# Substitutions in an antibody against a Bacillales cytosolic protein

The target was a cytosolic protein from Bacillales, with this sequence: MDHANIGDFTKNPKTGEISKMSGGGHGQDNINFLEKNGIEYNIEKTYSNGVRVGNVPEHKSKGKRTGTGQAWFPENWTKEEIGRAGDYVANMSAHKDIADGITIFGEYNGVRVGVIKTNGEIGTIFPDNMIQP

The starting binder was an antibody variable fragment: VH: EVQLVQSGAEVKKPGSSVKVSCKASGGTFRKFRISWVRQAPGQGLEWMGVINVLSGRTNYAQKFQGRVTITADESTSTAYMELSSLRSEDTAVYYCARMKPGKNVLESWGQGTLVTVSS VL: NFMLTQPHSVSESPGKTVTISCTRSSGSIGSNDVQWYQQRPGSAPTTVIYESSKRPSGVPDRFSGSIDSSSNSASLTISGLKTEDEADYYCQSYDSSLRSLVFGGGTKLTVL

Predicted complex (target, then binder):
């Protein structure tokens, strides 16, 4: 649960200090954590609905290091709001029979939200980085 | 409210170096990113580089790579820009500016420091 | 990398509306937020538009910013022109590949 909100990080094996962002991290708590640990992030574009897209240059995944590969929900969305968005999208009738690992999309409170299920449960919740209302 | 106050004007000879200071008040300096921007007489704005104070990481414009060094001192809440191997084309007003957190927006500007390079 | 091109100068009468363009040479103007700065003679620049269309506190609502994807440009529009608006105006965006700020060449606005 903190995967979608605060995200996942590696640690420097020599010092034990936070090293690279490795996944998730679509909530404001991720940005707060990045700032606390001096990890660079760039918001390249802010959609009118408040979704922010950009990059984390030291991200473990290449696609998140430049451009708009990383997306964050609006600043005022709490961990609980992100969770509710995921539940809403996963339970839409159009998505009833969608298999694990397939990205499904829906709109919740004006935000286009993606969900990926793992083992029949919500595994990943993120805002669409390319399409917003 | 964040305020940035820069050191006074300097006159330099070609081949020398200059180090301009930028003292911050207000806000939490260790969380700042500080950019440096210069403006030659009658010309436009030219971005030189940025420092993330907390991490110490810098990014410099290609034009200045190898000649510019940007540093910060948390104990005095002061950022510095040093430009070496000065030539007459480096005559300009040098500004520091604080960037909006996580955004590529210059929010608070210092008053500028005139550096004149003449023989 | 890309350049931002602005007209060298524009002029208009008090009370009228002026638009200053900012055209991106490669890649989409919409990929990165665009800022606008005002610089009066002898002064440091100040921000009048950020995130393409937002105004900082204290900036009059007669200043507005917009993006036009078809011309690959941003625009600063100033309505109800006042003599105090006479200044140089710069657009600015961000080049992700160079991690660098990019300024337009600047536009001198004369209010006649």
């Amino acid at each position: 649960m903190d995967h979608a909100n605060i995200g996942d990080f590696t640690k420097n094996p020599k010092t034990g200090e936070i090293s690279k962002m490795s996944g998730g991290g679509h909530g404001q708590d991720n940005i707060n954590f990045l700032e606390k640990n001096g990890i660079e992030y760039n918001i390249e574009k802010t959609y009118s609905n408040g979704v922010r897209v950009g990059n984390v240059p030291e991200h473990k995944s290449k696609g998140k290091r430049t451009g708009t590969g990383q997306a964050w929900f609006p600043e005022n969305w709490t961990k609980e709001e992100i969770g509710r968005a995921g539940d809403y999208v996963a339970n839409m009738s159009a998505h009833k029979d969608i298999a694990d690992g397939i990205t499904i999309f829906g709109e919740y409170n004006g935000v286009r939200v993606g969900v990926i299920k793992t083992n029949g449960e919500i595994g990943t919740i993120f805002p669409d980085n390319m399409i917003q209302p | 409210e964040v305020q940035l106050v820069q050191s006074g004007a300097e006159v330099k000879k070609p081949g020398s170096s200059v180090k301009v200071s930028c003292k911050a008040s207000g806000g939490t300096f260790r969380k700042f990113r500080i950019s440096w921007v210069r403006q030659a007489p009658g010309q436009g704005l030219e971005w030189m580089g940025v420092i993330n104070v907390l991490s110490g990481r810098t990014n410099y414009a290609q034009k200045f790579q190898g000649r510019v060094t940007i540093t910060a001192d948390e104990s005095t809440s002061t950022a510095y820009m040093e430009l070496s191997s000065l030539r007459s084309e480096d005559t300009a007003v040098y500004y520091c500016a604080r960037m909006k957190p996580g955004k590529n927006v210059l929010e608070s500007w210092g008053q500028g420091t005139l550096v004149t390079v003449s023989s | 990398n890309f350049m931002l091109t602005q007209p060298h100068s524009v002029s208009e009468s008090p009370g009228k509306t002026v638009t200053i363009s900012c055209t991106r040479s490669s890649g989409s103007i919409g990929s990165n937020d665009v800022q606008w700065y005002q610089q009066r003679p002898g002064s440091a620049p100040t921000t009048v538009i950020y995130e393409s269309s937002k105004r900082p506190s204290g900036v009059p609502d007669r200043f507005s910013g917009s993006i036009d994807s078809s011309s690959n440009s941003a625009s600063l529009t100033i309505s109800g022109l006042k003599t105090e608006d006479e200044a140089d105006y710069y657009c600015q965006s961000y080049d992700s590949s160079l991690r660098s700020l990019v300024f337009g060449g600047g536009t001198k606005l004369t209010v006649l």

The site ran from a target helix (Glu35 to Asn37), through a loop bearing Gly38 and Glu40, into a strand (Tyr41 to Glu44), with Thr46 and Glu58 nearby. Residues are numbered sequentially along each chain. All structures and binding changes described here were predicted by computation, not observed in experiments.

## Tyrosine in place of heavy-chain Lys103

By the score, this design was superior to the start, and the tyrosine was kept. Both side chains rested against target Ile43, but an aromatic ring may suit that hydrophobic neighbour better than a flexible, charged lysine. Light-chain Glu51 also gained a hydrogen bond to target Thr46.

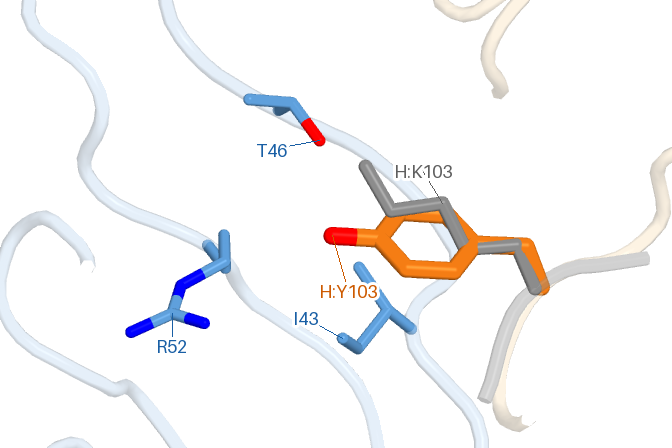
Tyrosine (orange) in place of heavy-chain Lys103 (gray), with target Ile43, Thr46 and Arg52 (blue). Throughout, dashed lines are the polar contacts of just the one model drawn; some don't hold up in repeat predictions, and the text doesn't count them.

## Glutamate in place of heavy-chain Leu54, tryptophan in place of heavy-chain Tyr103

The pair scored as far inferior to the best design so far and was dropped. The leucine had touched target Gly38 and the tyrosine target Ile43. The new complex could not be modelled reliably, so contacts could not explain the loss.

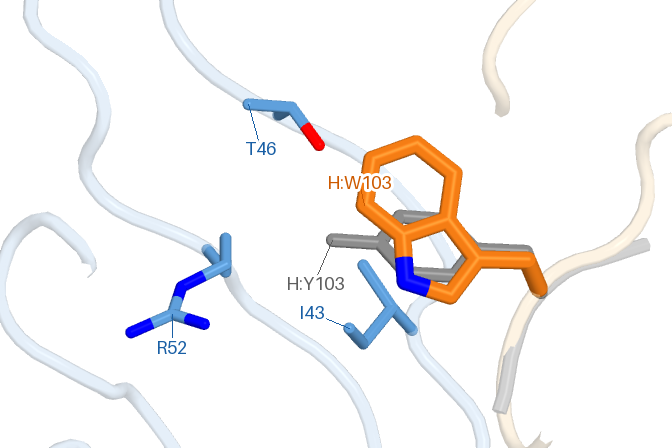
Tryptophan in place of heavy-chain Tyr103, with target Ile43, Thr46 and Arg52.

## Valine in place of light-chain Asp33

Valine proved superior by the score and was carried forward. Aspartate had hydrogen-bonded to target Glu44 and Thr46; valine lay against Glu44 and kept a backbone hydrogen bond to it. The antibody shifted, and heavy-chain Asn52 reached the backbone of target Gly38. Removing a negative charge beside a glutamate may have helped.

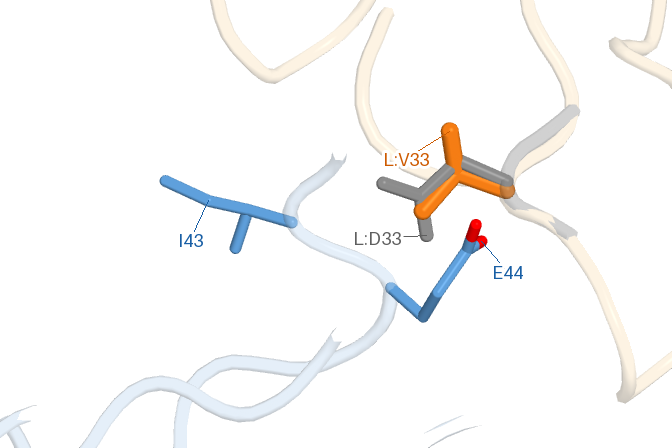
Valine in place of light-chain Asp33, overlaid in the new pose, with target Ile43 and Glu44.

## Valine in place of heavy-chain Lys31, threonine in place of heavy-chain Leu54

The score rated this design superior, and both substitutions stayed. The lysine had lacked a stable contact, and the leucine had lain against target Lys36 and Asn37. Both replacements settled against target Gly38, suggesting that compact side chains fit this loop, although neither was tested alone.

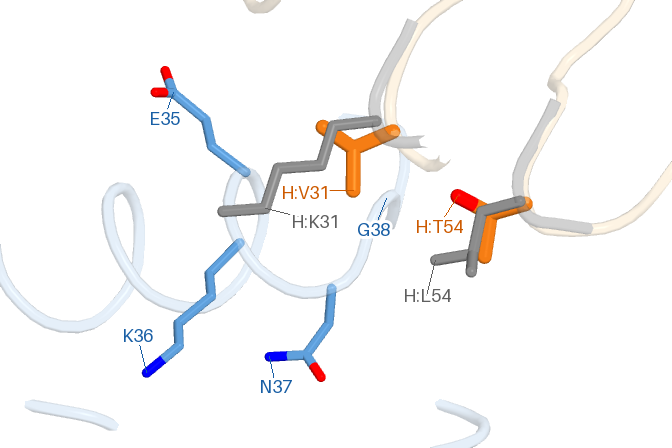
Valine and threonine in place of heavy-chain Lys31 and Leu54, overlaid in the new pose, with target Glu35 to Gly38.

## Phenylalanine in place of light-chain Val33

Phenylalanine was inferior by the score, so valine remained. Valine now only grazed target Ile43 and Glu44, whereas the ring pressed against both and Lys45. However, heavy-chain Arg33 lost its salt bridge to target Glu40, a cost that may have outweighed the added packing.

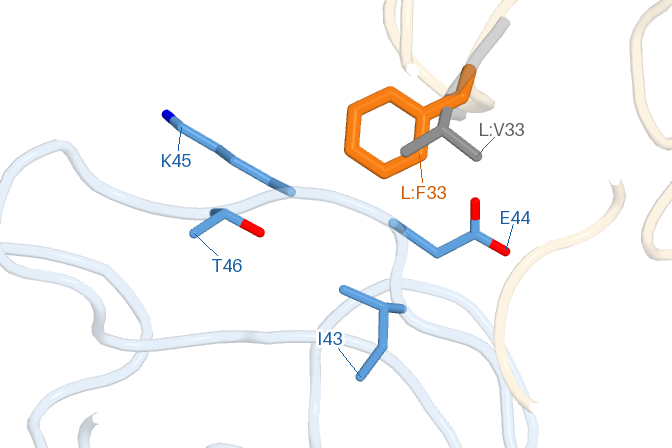
Phenylalanine in place of light-chain Val33, with target Ile43 to Thr46.

## Asparagine in place of heavy-chain Gly102, proline in place of light-chain Ser96

Far inferior by the score, this design was discarded. The glycine had formed backbone-to-backbone hydrogen bonds with target Tyr41 and Ile43; in a different pose, asparagine met target Ile31 and Arg52 instead. Proline touched target Glu44 but lacked serine's hydrogen bond to it. Either loss could have mattered.

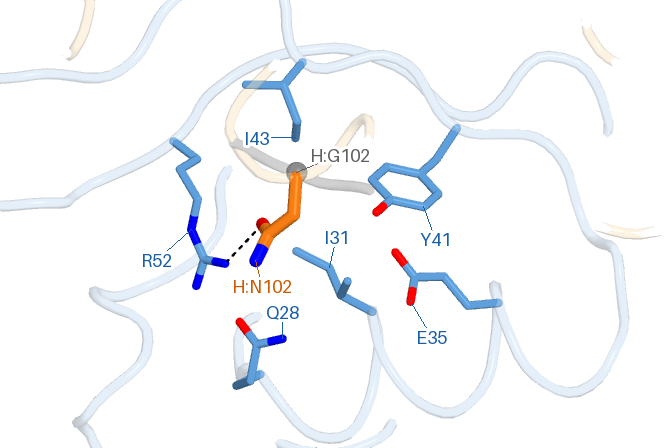
Asparagine in place of heavy-chain Gly102, overlaid in the new pose, with target residues including Ile31, Tyr41, Ile43 and Arg52.

## Lysine in place of light-chain Gly30

The lysine design scored as far inferior and was not kept. A glancing contact with target Glu44 gave way to one with Ser48. The antibody shifted, and heavy-chain Asn52 and Gly102 lost hydrogen bonds to target Gly38 and Tyr41. Glycine may have permitted a loop shape that lysine disfavored.

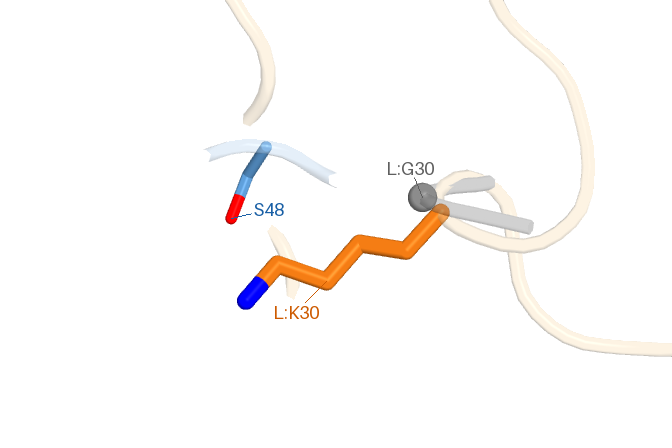
Lysine in place of light-chain Gly30, overlaid in the new pose, with target Ser48.

## Lysine in place of heavy-chain Tyr103, leucine in place of heavy-chain Asn104

By the score, the pair was far inferior, and neither was retained. Lysine lost tyrosine's contact with target Ile43, while leucine touched target Asn42 without asparagine's hydrogen bond. Lysine had already trailed tyrosine here, but leucine's share of the loss was unknown.

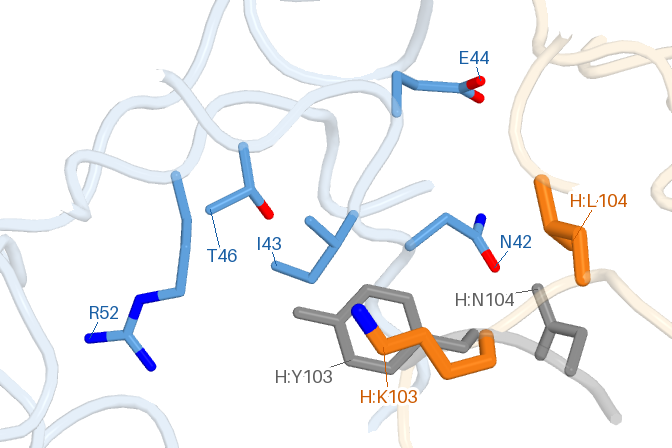
Lysine and leucine in place of heavy-chain Tyr103 and Asn104, with target Asn42 to Glu44, Thr46 and Arg52.

## Glutamine in place of heavy-chain Arg30, valine in place of light-chain Ser31

These substitutions scored as inferior and were set aside. Glutamine lost arginine's faint contact with target Lys36, and valine, like serine, only brushed target Glu44. The cost may have been indirect, since heavy-chain Pro101 lost its packing against target Glu35 and Tyr41.

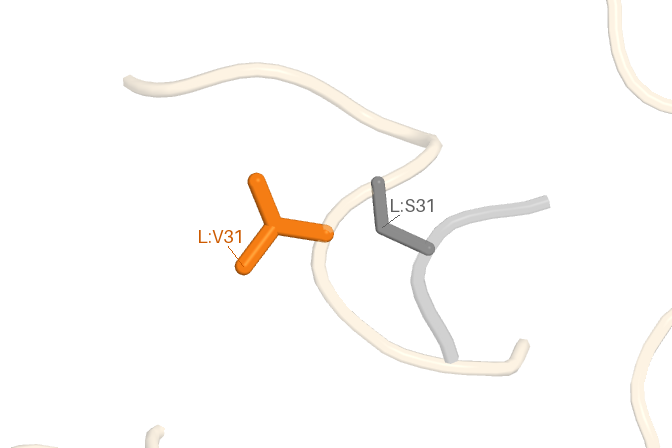
Valine in place of light-chain Ser31, with no target residue near enough to draw.

## Threonine in place of heavy-chain Tyr103, tyrosine in place of light-chain Val33

The score judged this combination far inferior, and it was dropped. Both original residues had adjoined target Ile43, the valine only loosely. No dependable pose emerged for the variant, leaving the cause unresolved.

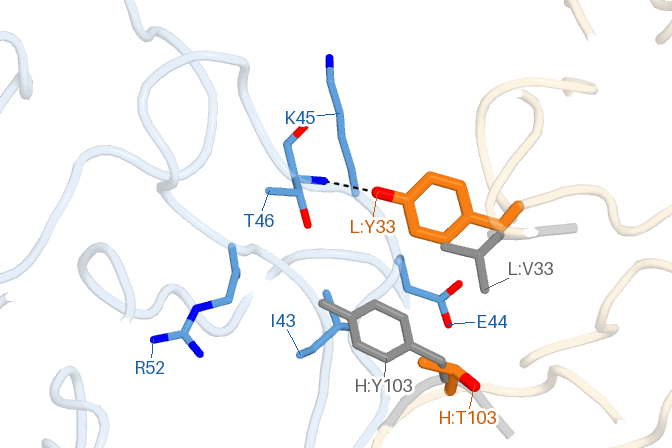
Threonine in place of heavy-chain Tyr103 and tyrosine in place of light-chain Val33, with target Ile43 to Thr46 and Arg52.

## Leucine in place of heavy-chain Thr54, aspartate in place of light-chain Val33

Restoring these starting residues was far inferior by the score, so the best design so far stood. Leucine, like threonine, touched target Gly38, and aspartate recovered its hydrogen bonds to target Glu44 and Thr46. These apparently did not offset losses that included the salt bridge from heavy-chain Arg33 to target Glu40.

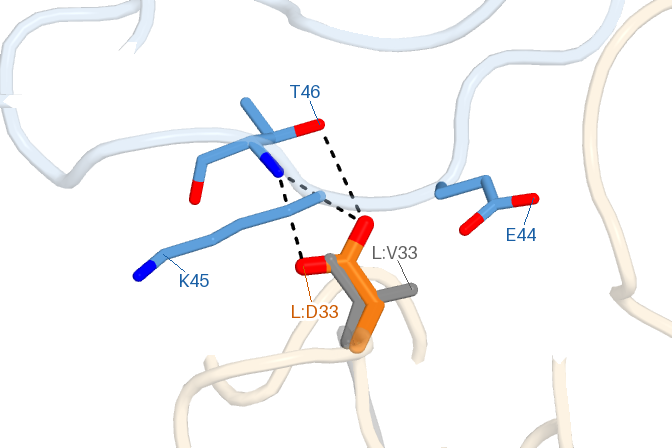
Aspartate in place of light-chain Val33, overlaid in the new pose, with target Glu44 to Thr46.

## Leucine in place of heavy-chain Thr54, phenylalanine in place of light-chain Val33

This design scored as far inferior and was discarded. The ring again covered target Ile43 to Lys45. Leucine kept the contact with target Gly38, but heavy-chain Asn52 lost its hydrogen bond there. Phenylalanine alone had cost less, which suggested that leucine added to the penalty.

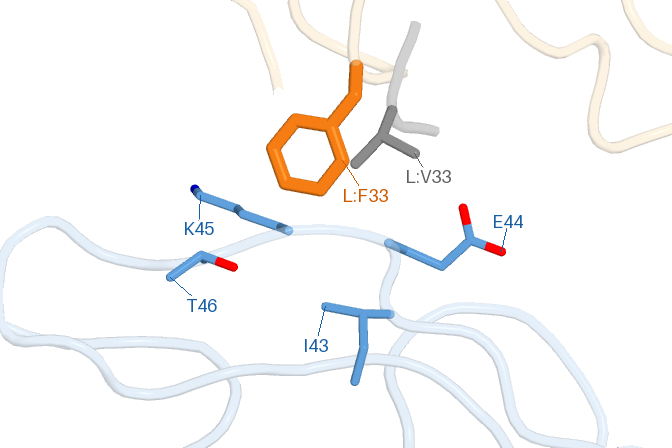
Phenylalanine in place of light-chain Val33, with target Ile43 to Thr46.

## Asparagine in place of heavy-chain Arg33, leucine in place of heavy-chain Thr54

The result was far inferior by the score and was not adopted. Asparagine offered no lasting contact to replace arginine's salt bridge with target Glu40, and leucine met target Asn37 rather than Gly38. The lost charge pairing probably mattered, though it was not isolated.

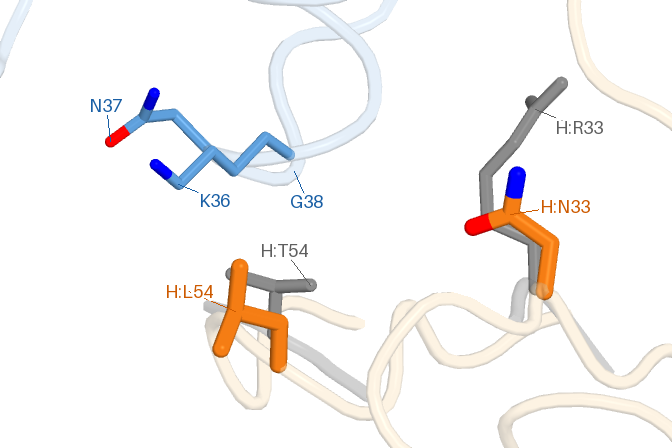
Asparagine and leucine in place of heavy-chain Arg33 and Thr54, overlaid in the new pose, with target Lys36 to Gly38.

## Arginine in place of light-chain Val33

Arginine scored as inferior, and valine stayed. It merely grazed target Thr46, forming no salt bridge with target Glu44, which valine had brushed. Light-chain Tyr94 and Arg99 lost polar contacts with target Glu40 and Glu58, respectively. Like phenylalanine, arginine may have been too large here.

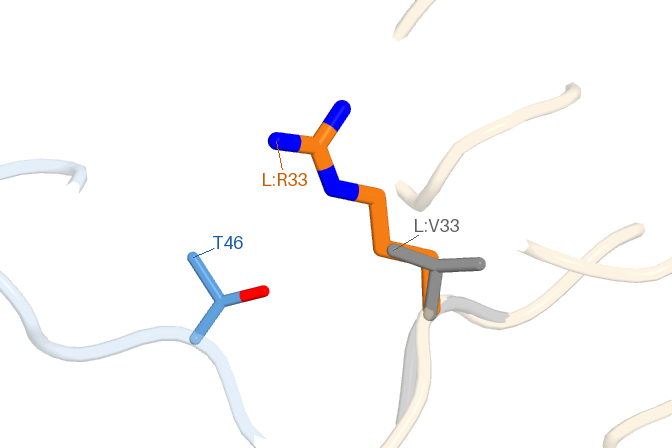
Arginine in place of light-chain Val33, overlaid in the new pose, with target Thr46.

## Lysine in place of light-chain Asn32

This design was about level by the score, so asparagine was retained. Lysine exchanged a hydrogen bond to target Glu44 for packing against target Thr46, which also gained hydrogen bonds from heavy-chain Tyr103 and light-chain Ser31. Gains and losses apparently balanced.

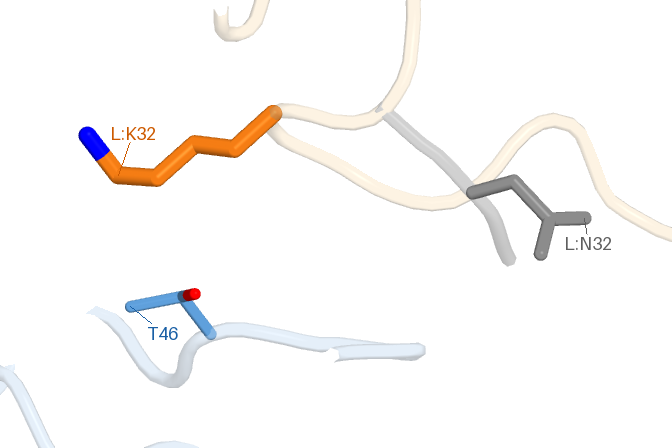
Lysine in place of light-chain Asn32, overlaid in the new pose, with target Thr46.

## Arginine in place of heavy-chain Met99, lysine in place of light-chain Tyr94

The score rated the pair inferior, and it was dropped. Methionine had lacked a stable contact, whereas arginine formed a salt bridge with target Glu35. Lysine paired with target Glu44, giving up tyrosine's contacts with target Glu40 and Asn42. The antibody shifted and heavy-chain Arg33 lost its bridge to Glu40, so the new charge pairs seemingly displaced more useful contacts.

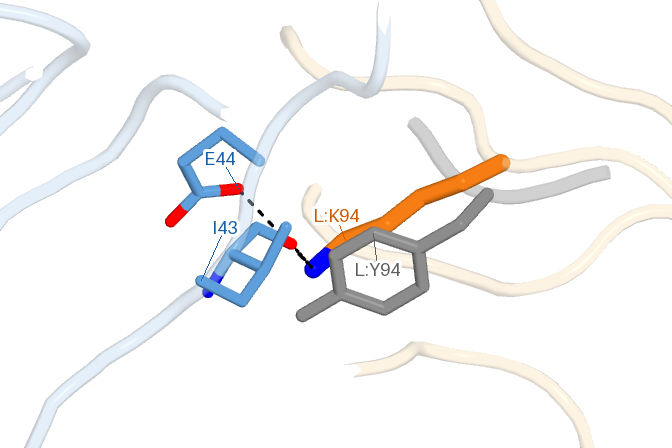
Lysine in place of light-chain Tyr94, overlaid in the new pose, with target Ile43 and Glu44.

## The final design and the target's preferences

The best design overall combined heavy-chain Val31, Thr54 and Tyr103 with light-chain Val33. It was far superior to the start by the score, and its interface was predicted with moderate confidence.

Its sequence was: VH: EVQLVQSGAEVKKPGSSVKVSCKASGGTFRVFRISWVRQAPGQGLEWMGVINVTSGRTNYAQKFQGRVTITADESTSTAYMELSSLRSEDTAVYYCARMKPGYNVLESWGQGTLVTVSS VL: NFMLTQPHSVSESPGKTVTISCTRSSGSIGSNVVQWYQQRPGSAPTTVIYESSKRPSGVPDRFSGSIDSSSNSASLTISGLKTEDEADYYCQSYDSSLRSLVFGGGTKLTVL

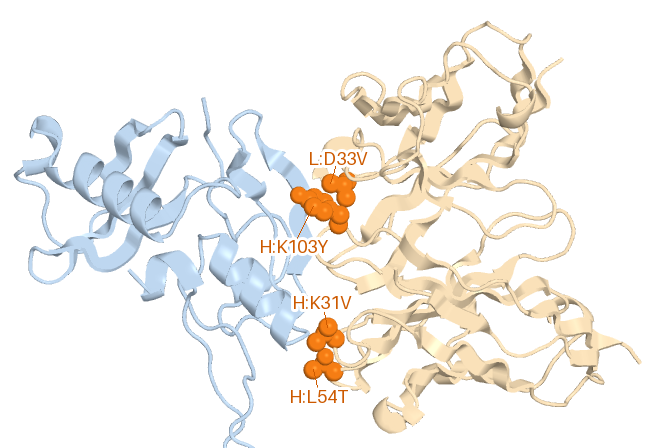
The final complex, with the target pale blue, the antibody pale orange and side chains that differ from the start as orange spheres.

Along the target strand, the predictions favored heavy-chain Gly102 for backbone pairing, Tyr103 for aromatic packing against target Ile43, and Asn104 for hydrogen bonding to target Asn42. Around target Gly38, they favored compact heavy-chain Val31 and Thr54 beside the hydrogen-bonding heavy-chain Asn52. Target Glu40 and Glu58 were met by positive charges from heavy-chain Arg33 and Arg57 and light-chain Arg99, and target Glu44 by polar light-chain Asn32 and Ser96. Several of these preferences rested only on modelled contacts or paired substitutions.

The predictions favored small, nonpolar valine over bulky or charged residues at light-chain position 33, and glycine over lysine at light-chain position 30. They generally disfavored adding local contacts at the expense of the backbone pairing or the salt bridge from heavy-chain Arg33.